# Substitutions in a minibinder against an archaeal PIN domain protein

The starting design was a helical minibinder of 64 residues that met its target, an archaeal PIN domain-containing protein, with its N-terminal loop and its first and third helices. All structures and effects described here came from a structure prediction model rather than measurement, and real binding may differ.

Target sequence, possibly one domain of the protein: MGMVMSSQAYIIDPTVLLLYFIGNEDAKTVVENIIEEHAYGYILEPMLVELFQKMVEYFGYTVASSRLEAIKNSNIRLINVDFELIRDAGRIKASNPSMPMVYAYMIALAKKFNATIVTADTRFRVSNINIKIEYINIE

Starting binder sequence: MAKLTPDQIRALARSAIRRFEERHGDKAAPTVRRLRRILDDAETPEEVERALAEIVQIIEEFDN

Backbone model:
Amino acid sequence: MGMVMSSQAYIIDPTVLLLYFIGNEDAKTVVENIIEEHAYGYILEPMLVELFQKMVEYFGYTVASSRLEAIKNSNIRLINVDFELIRDAGRIKASNPSMPMVYAYMIALAKKFNATIVTADTRFRVSNINIKIEYINIE
Amino acid sequence: MAKLTPDQIRALARSAIRRFEERHGDKAAPTVRRLRRILDDAETPEEVERALAEIVQIIEEFDN
């Protein structure tokens, strides 16, 4: 159970965290709701690799390491890949062969947690899969 | 991780510069001009990405 009877749950595309650290206001709203326990937030843990790469590029290793540690110590839940998730994501990708693998994983997580995917990637579209996607406005 | 297009990175940089200008007003005018020049000088996708990184770093240093 969440902190609120109708708490929102998010599957977070890690680009949203990059946008948060850069100061994007829409990303800050989502991320701060999760940090302040008004919403749940989940990240596929292996996706943090590319987030860390970009944070090192933008902020340098010391700041990037500190921010990664802050994510680890936050209430954002880091989800490991297990065989159930592999099977679920694989089924989605088999029905959508051109879909990037990470999109299939995020969709599988969204179904598992009854959560909304939050992303800045407008190419992330699924017309025949019953999931909710919230797009962060960069412009 | 989702990939941002060069146009999206430019939009993000413009927004960061605008917010920086709003926070600091006229005191930051020379810095705002420099930040905009960094972005305007970027041509390739790689240069645009480096421009955003440089812009963010300058803003963080100014804000400290």
């Amino acid at each position: 159970m969440g902190m609120v009877m109708s708490s929102q749950a998010y599957i977070i595309d890690p680009t949203v965290l990059l946008l948060y650290f850069i100061g994007n206001e829409d990303a800050k709203t989502v991320v701060e709701n999760i940090i302040e326990e008004h919403a749940y937030g989940y990240i596929l843990e292996p996706m943090l690799v590319e987030l860390f790469q970009k944070m090192v590029e933008y902020f340098g290793y010391t700041v990037a390491s500190s921010r990664l540690e802050a994510i680890k110590n936050s209430n954002i839940r880091l989800i490991n890949v297990d065989f159930e998730l592999i099977r679920d994501a694989g089924r989605i990708k088999a029905s959508n062969p051109s879909m990037p693998m990470v999109y299939a994983y995020m969709i599988a997580l969204a179904k598992k947690f009854n959560a909304t995917i939050v992303t800045a990637d407008t190419r992330f579209r699924v017309s025949n899969i019953n999931i909710k996607i919230e797009y962060i406005n960069i412009e | 991780m989702a990939k941002l297009t060069p146009d999206q990175i430019r939009a993000l940089a413009r927004s960061a510069i605008r917010r920086f200008e709003e926070r600091h007003g006229d005191k930051a005018a020379p810095t705002v001009r420099r930040l905009r020049r960094i972005l305007d000088d970027a041509e390739t996708p790689e240069e645009v990405e480096r421009a955003l990184a440089e812009i963010v770093q300058i803003i963080e240093e100014f804000d400290n």

In the binder's loop, Met1 lay against the target's Pro14, Thr15, Glu50, Leu51 and Lys54. From helix 1, Gln8 rested on the target's Ile138, and Leu12 on its Leu19, Ile22 and Ile138. Helix 3 covered the target's Tyr58 and Phe59.

## 1. Glutamine 8 to tyrosine

This mutant scored above the starting design and became the incumbent. Glutamine had reached only the target's Ile138. Tyrosine added its Thr15, Leu18, Leu19 and Ala120 and hydrogen-bonded to the Thr15 backbone. A ring with a polar tip probably suited this largely hydrophobic site. The binder also shifted, rearranging the contacts of its loop.

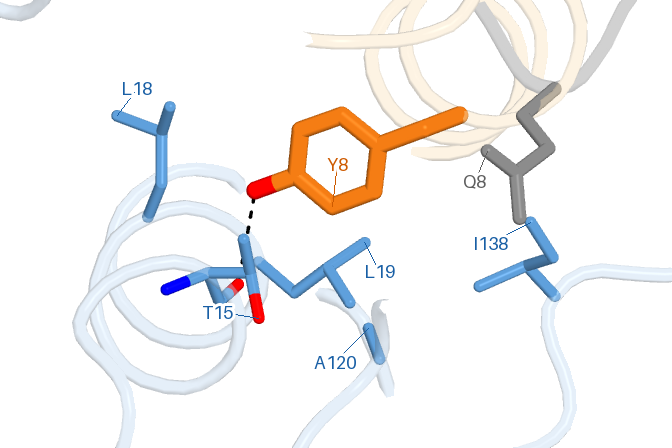
Glutamine 8 (gray) to tyrosine (orange), with target residues Thr15, Leu18, Leu19, Ala120 and Ile138 in blue. The close-ups each come from a single predicted structure, whose polar contacts are dashed; the text counts only contacts that most of the models share.

## 2. Methionine 1 to asparagine and arginine 18 to lysine

Together these were predicted to be very harmful, and the mutant could not be placed reliably. Arg18 in helix 1 had only grazed the target's Asn24, whereas Met1 had covered the target patch around Pro14 and Glu50. Losing that hydrophobic side chain seemed the likelier cause, though neither substitution was tested alone.

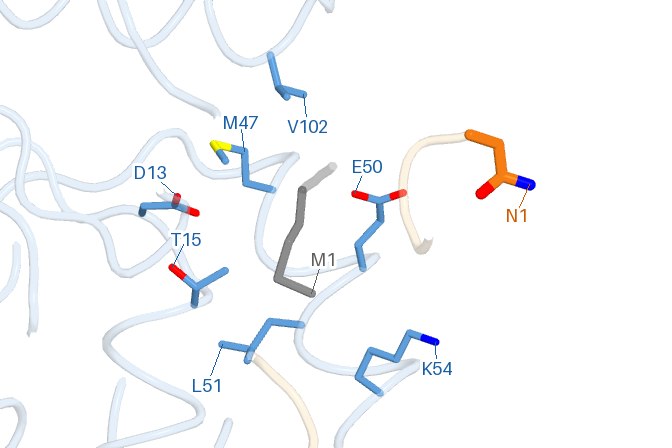
Methionine 1 to asparagine, laid onto the incumbent's pose, near target residues including Thr15, Glu50 and Lys54.

## 3. Methionine 1 to serine and alanine 2 to methionine

Predicted affinity increased, and both substitutions were carried forward. Ser1 only brushed the target's Glu50. Where Ala2 had touched the target's Tyr103, Met2 settled against its Pro14, Glu50 and Lys54, with a backbone hydrogen bond to Glu50. The binder's Leu4 also reached the target's Tyr58. Methionine apparently served much the same patch from a new position, although the gain belonged to the pair.

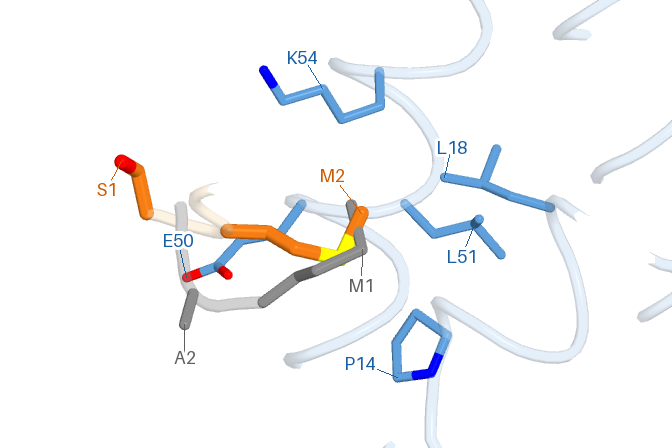
Methionine 1 to serine and alanine 2 to methionine, with the old binder laid onto the new pose, near target residues including Pro14, Glu50 and Lys54.

## 4. Arginine 19 to glutamine

The mutant scored below the incumbent. On helix 1, arginine had made glancing contact with the target's Ile22, while glutamine lay against its Gly23 and hydrogen-bonded to that backbone. Nearby, the binder's Ser15 lost its hold on the target's Asn24. This exchange of contacts did not clearly explain the decline.

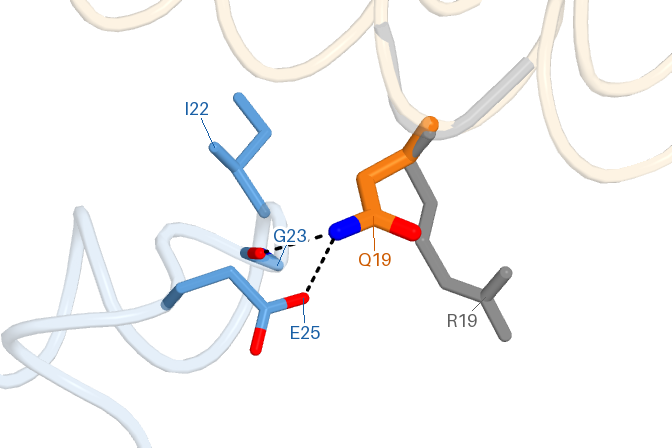
Arginine 19 to glutamine, with the target's Ile22, Gly23 and Glu25.

## 5. Lysine 3 to tryptophan

Tryptophan was expected to hurt badly, and no dependable complex emerged. Lysine had hydrogen-bonded to the target's Arg123 through its backbone, which tryptophan could in principle also do. The bulky ring may have disturbed the seating of the loop, but the contacts did not establish that.

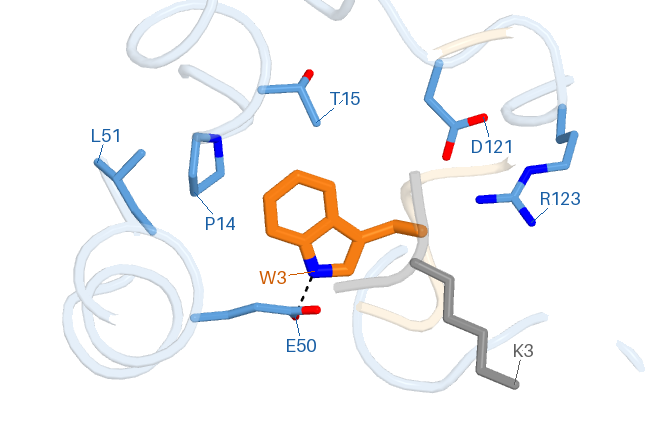
Lysine 3 to tryptophan, with target residues including Thr15, Asp121 and Arg123.

## 6. Tyrosine 8 to phenylalanine and glutamate 49 to tyrosine

This double mutant scored far below the incumbent, with its position on the target left uncertain. Phenylalanine lacked the hydroxyl for bonding to the target's Thr15 backbone. On helix 3, the other substitution removed a glutamate that had hydrogen-bonded to the target's Tyr58. Either loss, or both, could have been responsible.

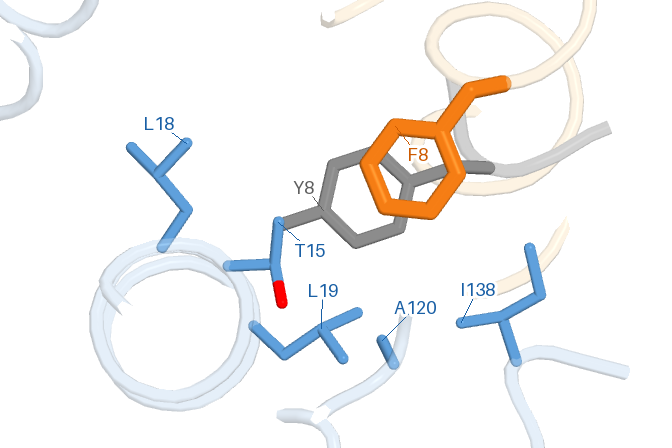
Tyrosine 8 to phenylalanine, with the target's Thr15, Leu18, Leu19, Ala120 and Ile138.

## 7. Arginine 19 to leucine

Predicted affinity decreased sharply. Leucine skimmed the target's Ile22 just as arginine had, and the binder's Ser15 again lost its hydrogen bond to the target's Asn24. So small a change in contacts hardly explained so large a fall, though both replacements suggested a preference for arginine here.

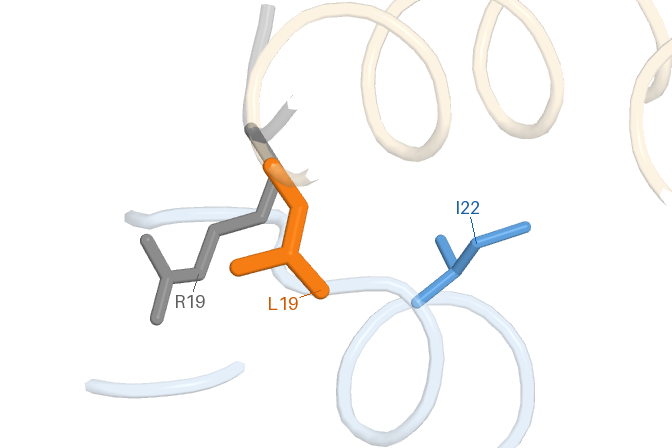
Arginine 19 to leucine, beside the target's Ile22.

## 8. Glutamate 49 to valine

Valine was predicted to be very harmful and left the binder without a convincing placement. Glutamate had sat near the target's Glu57, a pairing of like charges that one would expect to be unfavorable, but it had also hydrogen-bonded to the target's Tyr58. That bond may have outweighed the repulsion, and beta-branched valine is also a poorer helix former.

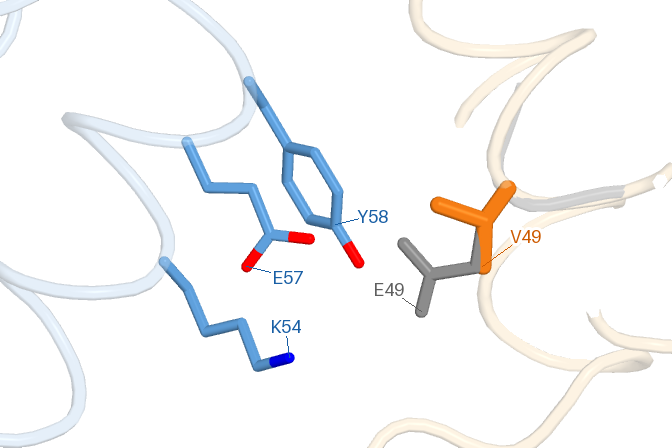
Glutamate 49 to valine, laid onto the incumbent's pose, with the target's Lys54, Glu57 and Tyr58.

## 9. Alanine 53 to lysine

This substitution was predicted to be helpful, and the mutant became the incumbent. Alanine had made no consistent contact from its place on helix 3. Lysine stretched along the target's Glu57 and Tyr58 and formed a salt bridge with the glutamate. The long, flexible chain probably helped by reaching surface that alanine could not, and this mutant alone did not show whether the charge mattered.

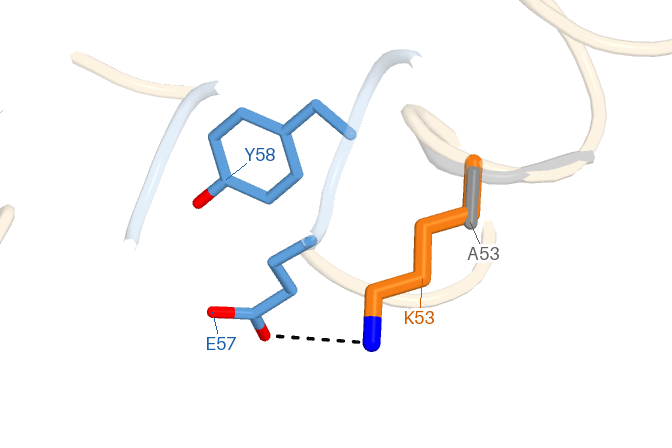
Alanine 53 to lysine, with the target's Glu57 and Tyr58.

## 10. Lysine 53 to tyrosine

With tyrosine, predicted affinity decreased. The salt bridge disappeared, and close packing against the target's Glu57 and Tyr58 gave way to marginal contact. A rigid ring presumably could not follow this surface as a flexible chain did.

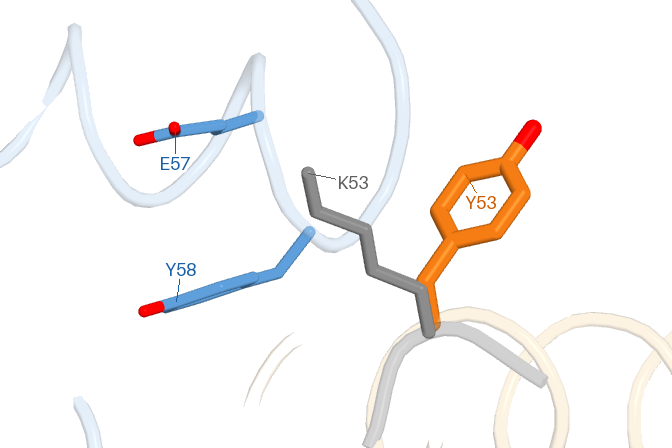
Lysine 53 to tyrosine, with the target's Glu57 and Tyr58.

## 11. Lysine 3 to glutamate

The charge reversal was predicted to be harmless but brought no gain, so lysine stayed. Both residues made the same backbone hydrogen bond to the target's Arg123. This loop position seemed to work through its main chain, accepting either charge although it had not accepted tryptophan.

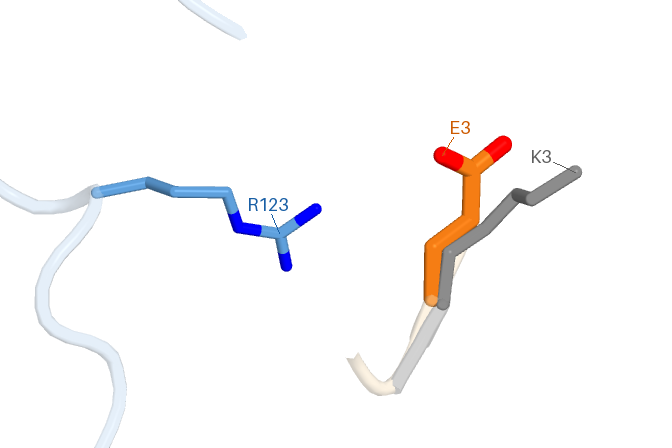
Lysine 3 to glutamate, beside the target's Arg123.

## 12. Serine 1 to arginine and tyrosine 8 to glutamine

The pair was expected to hurt severely. Where serine had made little contact, arginine formed salt bridges with the target's Asp13, Glu50 and Asp121. Glutamine, however, kept only the target's Ile138 from the site that tyrosine had filled, hydrogen-bonding to its backbone. The binder shifted, and although its Met2 gained packing, its loop lost the backbone bonds to the target's Glu50 and Arg123. Given the first mutant, losing tyrosine was a plausible cause, but arginine could have contributed by displacing the loop.

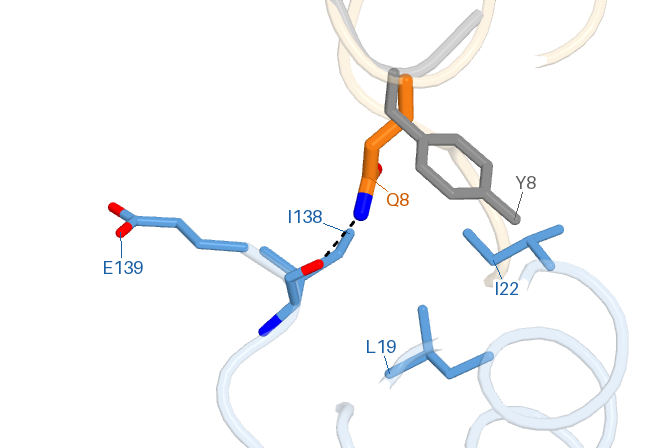
Tyrosine 8 to glutamine, with the old binder laid onto the new pose, near the target's Leu19, Ile22, Ile138 and Glu139.

## 13. Tyrosine 8 to glutamate

This mutant scored far below the incumbent and yielded no trustworthy binding mode. It removed the ring that had lain against the target's Leu18, Leu19 and Ile138 and offered those hydrocarbon side chains a carboxylate. Lost packing and the cost of burying a charge probably both counted.

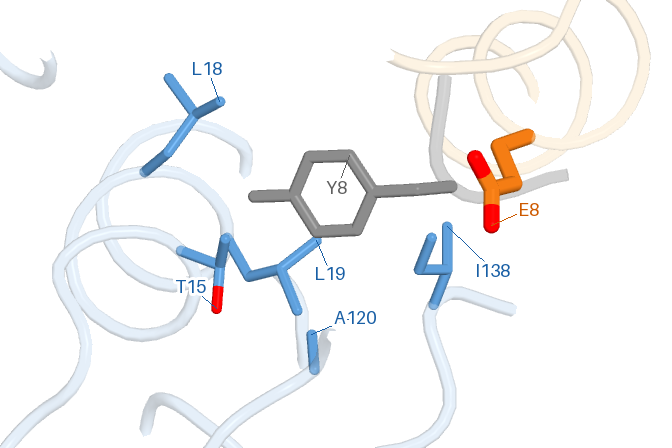
Tyrosine 8 to glutamate, with the target's Thr15, Leu18, Leu19, Ala120 and Ile138.

## 14. Leucine 52 to glycine

A large decrease in predicted affinity followed. Leucine had pressed against the target's Tyr58, which glycine scarcely reached. Contacts changed elsewhere too: the binder's Ile9 picked up that tyrosine, while its Leu12 lost the target's Leu19 and its Thr5 lost the target's Arg123. Glycine likely left a gap and may also have loosened helix 3.

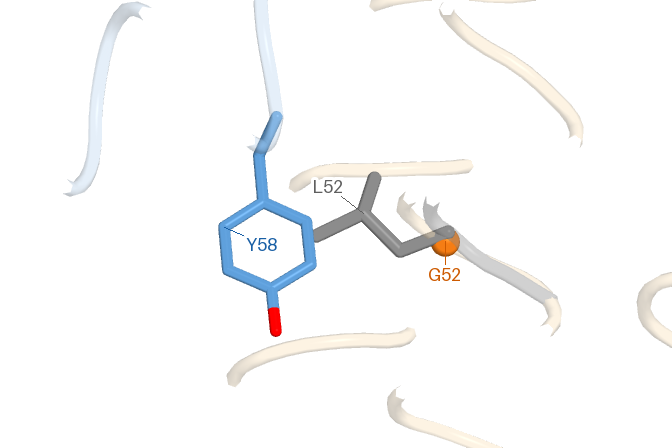
Leucine 52 to glycine, with the old binder laid onto the new pose, beside the target's Tyr58.

## 15. Serine 15 to glycine

The mutant scored about level with the incumbent, which was retained. Serine's hydrogen bond to the target's Asn24 was gone, and glycine only grazed the target's Ile22. Among other adjustments along helix 1, the binder's Arg14 traded a bond to the target's Ile138 backbone for a salt bridge with its Glu139. The Asn24 bond thus appeared dispensable, making its loss a weak explanation for the results at binder position 19.

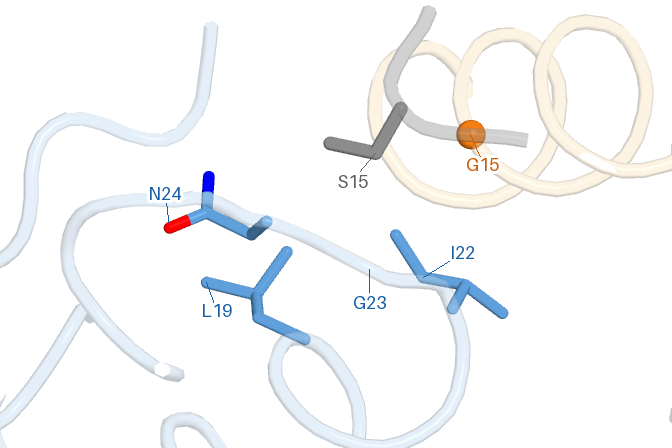
Serine 15 to glycine, with the target's Leu19, Ile22, Gly23 and Asn24.

## 16. Leucine 12 to tryptophan

This substitution was predicted to be very harmful, and the binder had no well-defined position on the target. Leucine had projected from helix 1 among the target's Leu18, Leu19, Ile22 and Tyr58. Tryptophan is also hydrophobic, but was probably too large for that space.

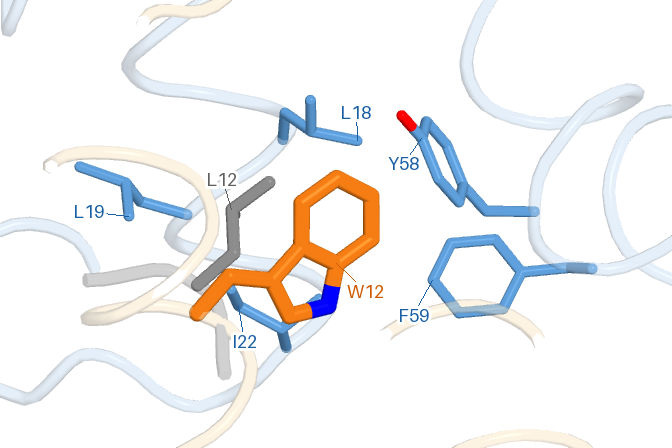
Leucine 12 to tryptophan, with the target's Leu18, Leu19, Ile22, Tyr58 and Phe59.

## 17. Lysine 53 to methionine

Predicted affinity was essentially unchanged, and lysine was kept. Methionine still lay against the target's Tyr58 but made no salt bridge to its Glu57. This suggested that packing by a long, flexible chain was enough here, even without a charge.

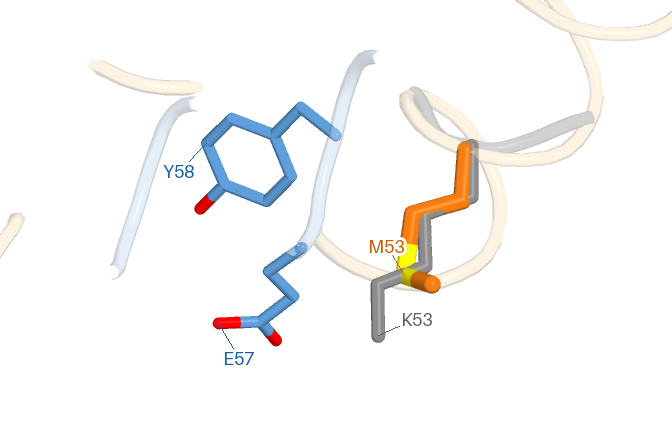
Lysine 53 to methionine, with the target's Glu57 and Tyr58.

## The final design and what the target wants

The best design was mutant 9, which combined methionine 1 to serine, alanine 2 to methionine, glutamine 8 to tyrosine and alanine 53 to lysine. It scored far above the start, and its interface was predicted with confidence.

Final binder sequence: SMKLTPDYIRALARSAIRRFEERHGDKAAPTVRRLRRILDDAETPEEVERALKEIVQIIEEFDN

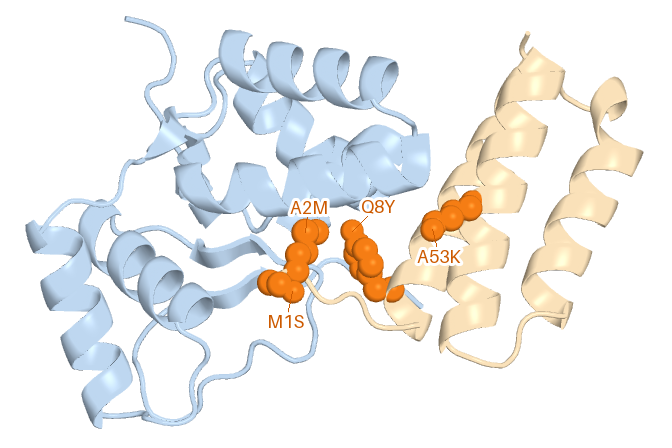
The final complex, with the target pale blue, the binder pale orange and the side chains that differ from the start as orange spheres.

The predictions favored a binder that covered the target's hydrophobic surface around Leu18, Leu19, Ile22 and Tyr58. On helix 1, that meant tyrosine at position 8, also bonding to the target's Thr15 backbone, and leucine at 12. Arginine was preferred at 19, for unclear reasons. On helix 3, it meant surrounding the target's Tyr58 with a hydrogen-bonding glutamate at 49, leucine at 52 and a flexible lysine or methionine at 53. The loop did best with serine at 1 and methionine at 2, the latter against the target's Pro14 and Glu50.

Binder position 3 tolerated either charge, and position 15 tolerated glycine. The predictions argued against tryptophan at 3 or 12, glutamine or glutamate at 8, glutamine or leucine at 19, valine at 49, glycine at 52 and tyrosine at 53.